# Editing a minibinder against the FZ domain of mouse secreted frizzled-related protein 5

The target is the FZ domain of mouse secreted frizzled-related protein 5, a modulator of Wnt signaling.

Target sequence: SKPPQCLDIPADLPLCHTVGYKRMRLPNLLEHESLAEVKQQASSWLPLLAKRCHSDTQVFLCSLFAPVCLDRPIYPCRSLCEAARAGCAPLMEAYGFPWPEMLHCHKFPLDNDLCIAV

The site spans two helical stretches and an adjoining loop, and the binder is a helical miniprotein of 80 residues.

Starting binder sequence: MEARLREIYEEFRRRRREGGGEDVAIEIMRLFKEVLEENGFDPEKRFKVMMAFLLLVDAEDDEEAERDFERILEIVRRFR

This is the structural model for those sequences.
């Protein structure tokens, strides 16, 4: 079996290398079990950060792809998801992207002391 | 499929050089999406290809744009 592990966020994971914390937990909140899988799946999102549609989008995405390294994963709060969606979903829709199901904000807890809020 | 994607890419670059703005980028991405759909790409695969196209939209010169487009083709080939 694969134990949980904590590792440095590498420079070749540019989506999250600059997020503000330095260590990430695997498996992540999207059930990726290896850094290679995280890199492959996360690379698609870097262009969205480049558009700068919301200041908290990096934190939101990185809470899923490269969660801060704690004993248990810490989810983004629904308010963080809603903020990122409100800023970025209109842009994504204009270019023909639906807001994907994995980012539907109903999946995330209402704000509390145990999730990441804006 | 690749030949059609290149035709669309070249038309995008032509329109941008002629002064086209974001409306041109949106139209070209719509055409890209249609080609991917016609070739059986599911929504997940289309998402990855189309996100790579967003970088191409902001390319500053023809060399950068060609590198961005070649990366898009690499992704497309991986999914065939």
């Amino acid at each position: 079996s694969k134990p949980p592990q904590c590792l440095d966020i590498p420079a070749d994971l540019p989506l999250c290398h600059t997020v503000g914390y330095k260590r990430m937990r695997l498996p992540n909140l999207l059930e990726h079990e290896s850094l290679a899988e995280v890199k492959q799946q996360a690379s698609s999102w870097l262009p969205l950060l480049a558009k700068r549609c919301h200041s908290d989008t990096q934190v939101f995405l990185c809470s899923l792809f490269a969660p801060v390294c704690l004993d248990r994963p810490i989810y983004p709060c629904r308010s963080l998801c809603e903020a990122a969606r409100a800023g970025c979903a209109p842009l994504m829709e204009a270019y023909g992207f639906p807001w994907p199901e994995m980012l539907h904000c109903h999946k995330f807890p209402l704000d509390n002391d145990l999730c990441i809020a804006v | 499929m690749e030949a059609r994607l290149r035709e669309i890419y070249e038309e995008f670059r032509r329109r941008r050089r002629e002064g086209g703005g974001e409306d041109v980028a949106i139209e070209i991405m719509r055409l890209f999406k249609e080609v991917l759909e016609e070739n059986g790409f599911d929504p997940e695969k289309r998402f990855k290809v189309m996100m790579a196209f967003l970088l191409l939209v902001d390319a500053e010169d023809d060399e950068e744009a060609e590198r961005d487009f070649e990366r898009i083709l690499e992704i497309v080939r991986r999914f065939r």

On the target, one helical stretch presents Gln40, Gln41, Ser44, Trp45, Pro47, Leu48 and Lys51. The other presents Leu91, Met92, Ala94 and Tyr95, followed by Gly96, Phe97 and Pro100 in the loop.

All structures and binding changes here are computed, not measured. Each variant is made from the best design so far, called the baseline, and compared with it. The first baseline is the starting design, which the model cannot place reliably on the target.

## Variant 1: Met29Phe

Met29Phe, in binder helix 2, gives a predicted gain in binding. The binder now takes a defined position, with Phe29 resting against target Tyr95 and Phe97. A rigid ring plausibly gives these two aromatic residues a good surface to lie on, although there are no dependable Met29 contacts to compare. The edit joins the baseline.

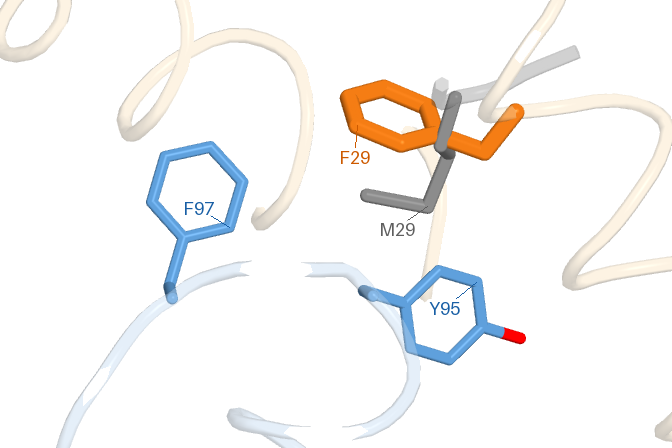
Met29Phe beside target Tyr95 and Phe97, with the old side chain in gray, the new one in orange and target residues in blue. Only one of the repeated predictions is pictured each time, with dashes for its possible hydrogen bonds; the text counts only contacts that most of the models share.

## Variant 2: Phe47Ile

With Phe47Ile in binder helix 3, computed binding goes down. Phe47 spans a hydrophobic patch formed by target Trp45, Met92 and Phe97, whereas the isoleucine variant has no reliable placement. Isoleucine is shorter and branches close to the backbone, so it may not reach far enough into the patch. Phe47 stays.

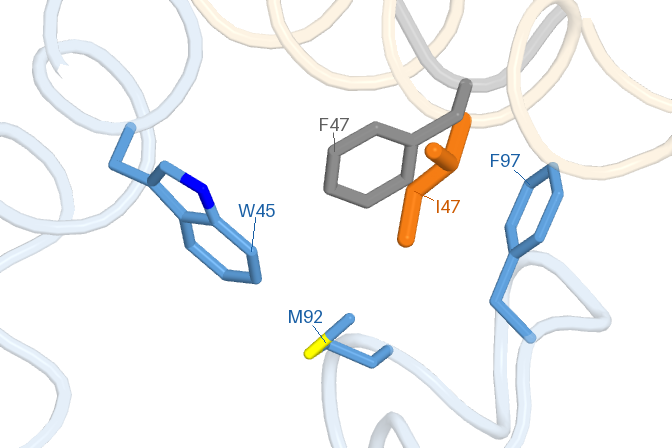
Phe47Ile with target Trp45, Met92 and Phe97.

## Variant 3: Leu55Val

Leu55Val, further along helix 3, is computed to be slightly unfavorable. Both side chains touch target Pro47, and the differences appear around target Lys51, which loses its packing with binder Leu54 and Asp58 and gains a salt bridge to binder Glu22. Valine's shorter reach or lower helix propensity may shift this end of the interface a little. The baseline keeps Leu55.

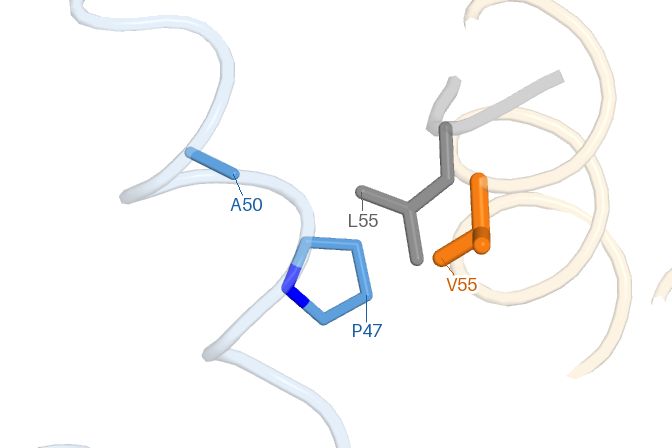
Leu55Val with target Pro47 and Ala50.

## Variant 4: Val57Glu

The variant carrying Val57Glu in helix 3 is expected to be a weaker binder. Val57 only grazes target Lys51 and Tyr95, while glutamate forms a salt bridge with the first and a hydrogen bond with the second. Binder Leu54 also picks up target Leu48.

In exchange, the hydrogen bonds from binder Glu22 to target Tyr95 and from binder Lys48 to target Ser44 disappear, as does the packing of binder Asp58 against target Lys51. The new carboxylate seems to compete for partners that are already served, and may not repay the cost of shedding its water. The edit is dropped.

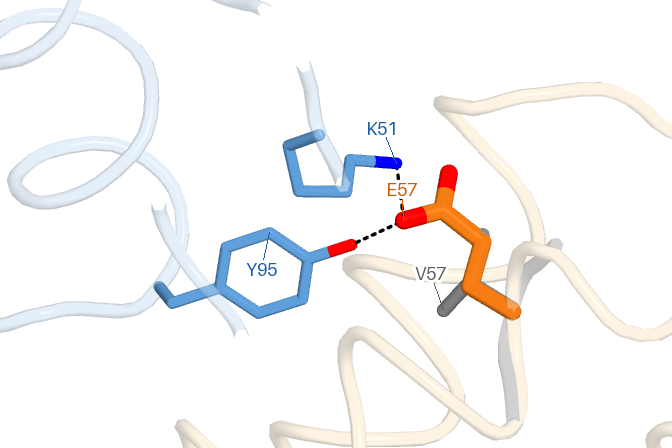
Val57Glu with target Lys51 and Tyr95.

## Variant 5: Lys33Ile

Lys33Ile, in helix 2, leaves predicted binding essentially unchanged. Lysine makes only light contact with target Tyr95 and Gly96, and isoleucine just brushes target Phe97, probably too little burial to reward a hydrophobic side chain. Binder Lys48 loses its hydrogen bond to target Ser44 and binder Asp58 its packing against target Lys51, with no evident net cost. Lys33 is retained.

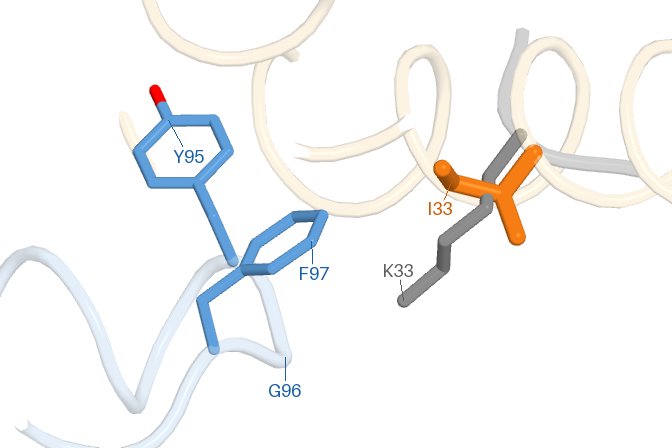
Lys33Ile with target Tyr95, Gly96 and Phe97.

## Variant 6: Ile26Tyr and Leu54Tyr

Together, Ile26Tyr in helix 2 and Leu54Tyr in helix 3 produce a large predicted loss. In the baseline, Ile26 lies against target Ala94 and Tyr95, and Leu54 against target Lys51 and Tyr95. With both tyrosines, the model no longer settles on a binding mode. Bulky rings with polar tips may crowd the space around target Tyr95, but the effect cannot be assigned to either edit alone. Neither is kept.

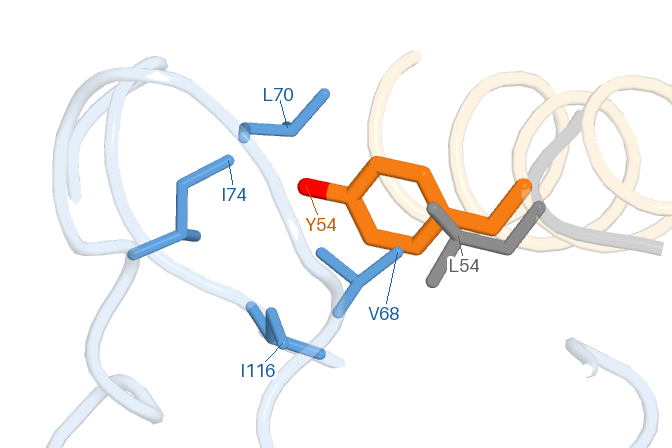
Leu54Tyr, with the old binder overlaid on the new pose and target Val68, Leu70, Ile74 and Ile116 drawn.

## Variant 7: Leu55Phe

Computed binding stays about level with Leu55Phe in helix 3. The ring preserves leucine's contact with target Pro47 and extends to target Ala50, while binder Asp58 stops packing against target Lys51. This looks like an edge position, where extra bulk fits but earns little. Leu55 remains.

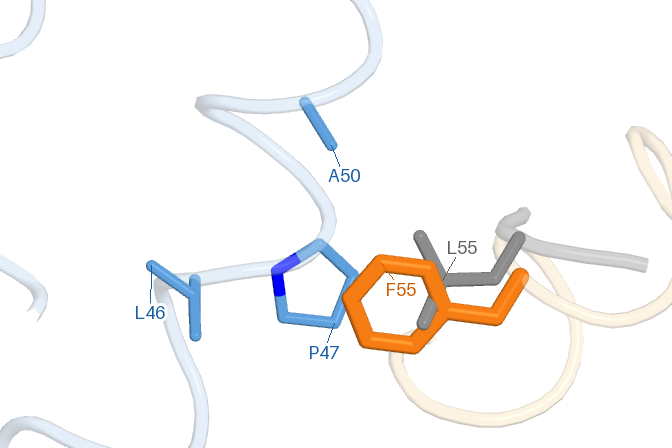
Leu55Phe with target Leu46, Pro47 and Ala50.

## Variant 8: Val57Asp

Val57Asp, in helix 3, is predicted to diminish binding sharply. Valine's glancing contact with target Lys51 and Tyr95 gives way to a complex too uncertain to interpret. Like glutamate, aspartate adds a negative charge next to binder Asp58, and it is also a poorer helix former, which may explain the greater penalty. The baseline is unchanged.

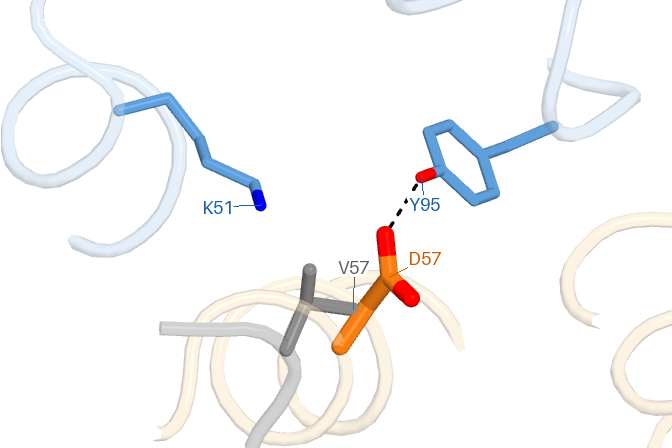
Val57Asp with target Lys51 and Tyr95.

## Variant 9: Val57Met

At the same position, Val57Met is computed to be unfavorable. The binder again lacks a trustworthy placement, so charge cannot be the whole problem here. Although Val57 hardly meets target Lys51 and Tyr95, all three replacements fare worse. A compact nonpolar side chain may help its neighbors sit properly, but the contacts do not establish this. Val57 stays.

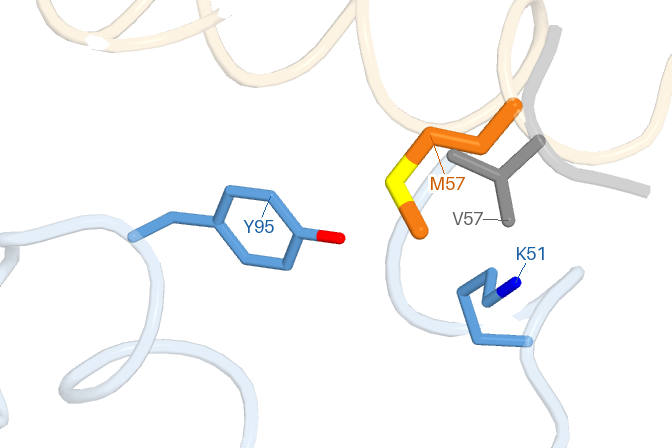
Val57Met with target Lys51 and Tyr95.

## Variant 10: Asp58Tyr

A large predicted loss follows Asp58Tyr in helix 3. Asp58 both leans on target Lys51 and forms a salt bridge with it, and with tyrosine the binder's position becomes uncertain. Variants 5 and 7 give up the packing without a net penalty, which suggests that the charge pair matters more, though the ring's bulk could also contribute. Asp58 is kept.

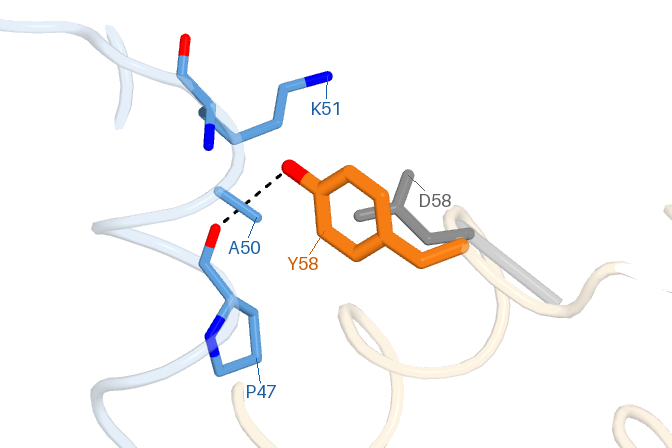
Asp58Tyr, with the old binder overlaid on the new pose and target Pro47, Ala50 and Lys51 drawn.

## Variant 11: Phe47Met

Phe47Met, in helix 3, is computed to be roughly neutral. Of phenylalanine's target partners, methionine keeps Phe97 and gives up Trp45 and Met92. Elsewhere, binder Glu22 gains a salt bridge to target Lys51 and binder Leu54 reaches target Pro47, while binder Asp58 loses its packing against that lysine.

These gains may offset the losses, and a long, flexible side chain seems to fit where the branched isoleucine does not. With no advantage to the edit, Phe47 remains.

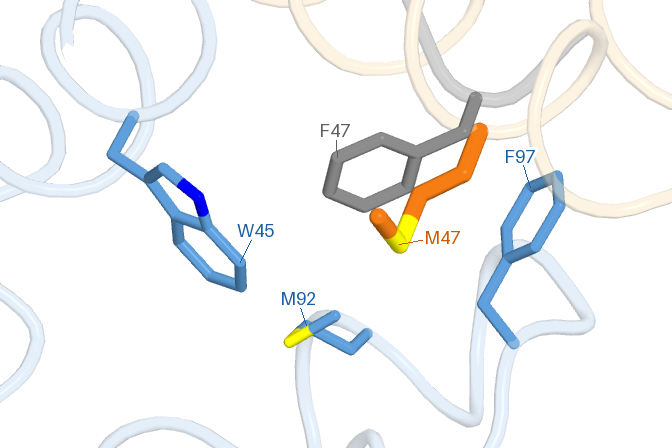
Phe47Met with target Trp45, Met92 and Phe97.

## Variant 12: Met51Leu

Met51Leu, in helix 3, is predicted to boost binding. Methionine lies across target Trp45, Pro47 and Leu48, whereas leucine sits against target Ser44 and Trp45. Binder Phe47 now also reaches target Pro100, and binder Lys48 loses its hydrogen bond to target Ser44. The more compact, less flexible leucine may let the helix seat more snugly. The edit is carried forward alongside Phe29.

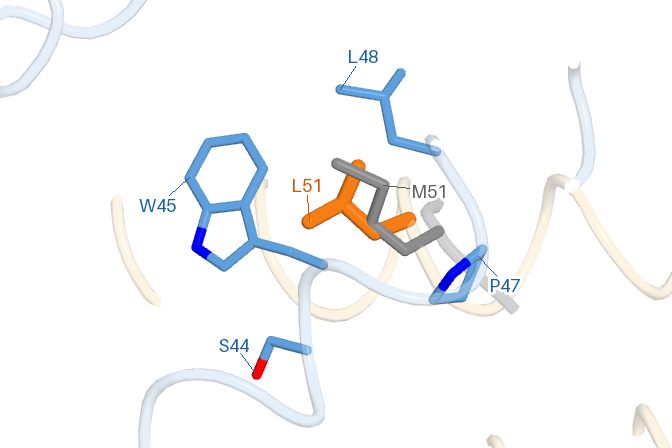
Met51Leu with target Ser44, Trp45, Pro47 and Leu48.

## Variant 13: Arg46Ala

With Arg46Ala in helix 3, computed binding goes up by a wide margin. Both residues touch target Phe97, and the only other change is a lost hydrogen bond from binder Lys33 to the backbone of target Tyr95, so the contacts do not explain the gain. One possibility is that alanine supplies the useful nonpolar contact without confining a long, charged side chain beside a hydrophobic patch. Ala46 enters the baseline.

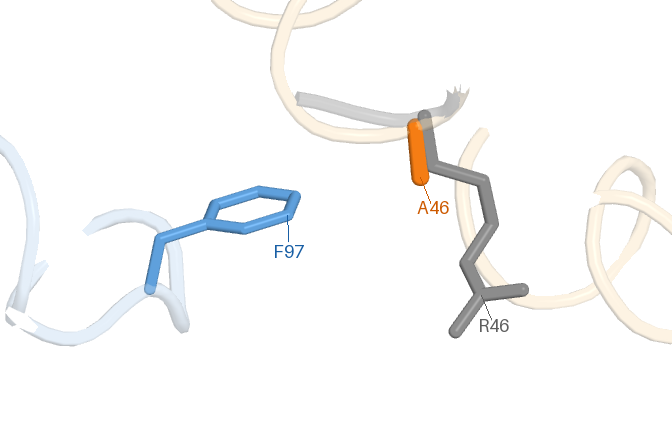
Arg46Ala with target Phe97.

## Variant 14: Leu51Tyr

Leu51Tyr, in helix 3, is expected to make a much weaker binder. Leucine fits against target Ser44 and Trp45, but the tyrosine variant cannot be placed with any certainty. Taken with the preference for leucine over methionine, this suggests limited room against the target helix, too little for a rigid ring with a hydroxyl group. Leu51 stays.

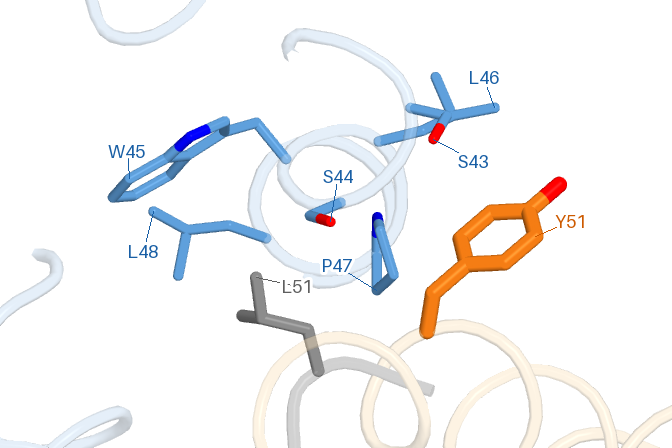
Leu51Tyr with target Ser43, Ser44, Trp45, Leu46, Pro47 and Leu48.

## Variant 15: Phe29Met and Met50Phe

Pairing Phe29Met in helix 2 with Met50Phe in helix 3 yields a slight predicted gain. The restored Met29 touches target Tyr95 and Phe97, just as Phe29 does. Phe50 keeps the contacts of Met50 with those same rings and adds target Met92. Binder Glu22 and Ala25 now close against target Tyr95, while binder Leu54 leaves it for target Leu48.

In effect, the binder's ring moves from one helix to the other while facing the same patch, so either position may be able to supply it. The two contributions cannot be separated, and both edits are kept.

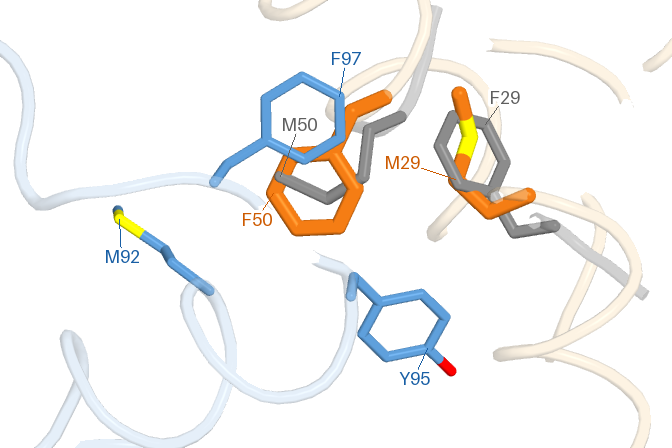
Met50Phe and Phe29Met with target Met92, Tyr95 and Phe97.

## The resulting design

Variant 15 is the best design overall. It differs from the start by Arg46Ala, Met50Phe and Met51Leu, since position 29 has returned to methionine. It is expected to be a much stronger binder than the starting design, and its interface is modelled with confidence.

Final binder sequence: MEARLREIYEEFRRRRREGGGEDVAIEIMRLFKEVLEENGFDPEKAFKVFLAFLLLVDAEDDEEAERDFERILEIVRRFR

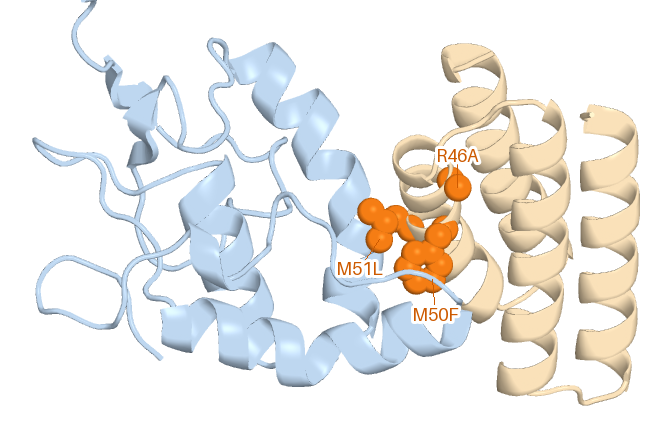
The final complex, with the target in pale blue, the binder in pale orange and the side chains that differ from the start as orange spheres.

## What this target wants from a binder

The predictions favor a largely hydrophobic face, built from two helices, around target Tyr95 and Phe97. Binder Met29 and Phe50 touch both rings, Ala25, Ile26 and Phe53 flank the tyrosine, and Phe47 links target Phe97 to Trp45, Met92 and Pro100. A phenylalanine at binder position 29 or 50 appears useful, and position 47 accepts phenylalanine or methionine.

Beside these large side chains, the predictions prefer compact nonpolar ones: alanine at binder position 46, leucine at 51 and valine at 57. Polar contacts border the patch, with binder Asp58 pairing with target Lys51, binder Glu22 hydrogen bonding to target Tyr95, and binder Lys33 to the backbone of target Gly96. The binder tolerates isoleucine at 33 and phenylalanine at 55, without predicted benefit.

The binder edits to avoid, by these predictions, are tyrosine at 51 or 58, tyrosines at 26 and 54 together, isoleucine at 47 and, more mildly, valine at 55. Methionine and acidic residues at 57 are also disfavored, even when a new salt bridge forms.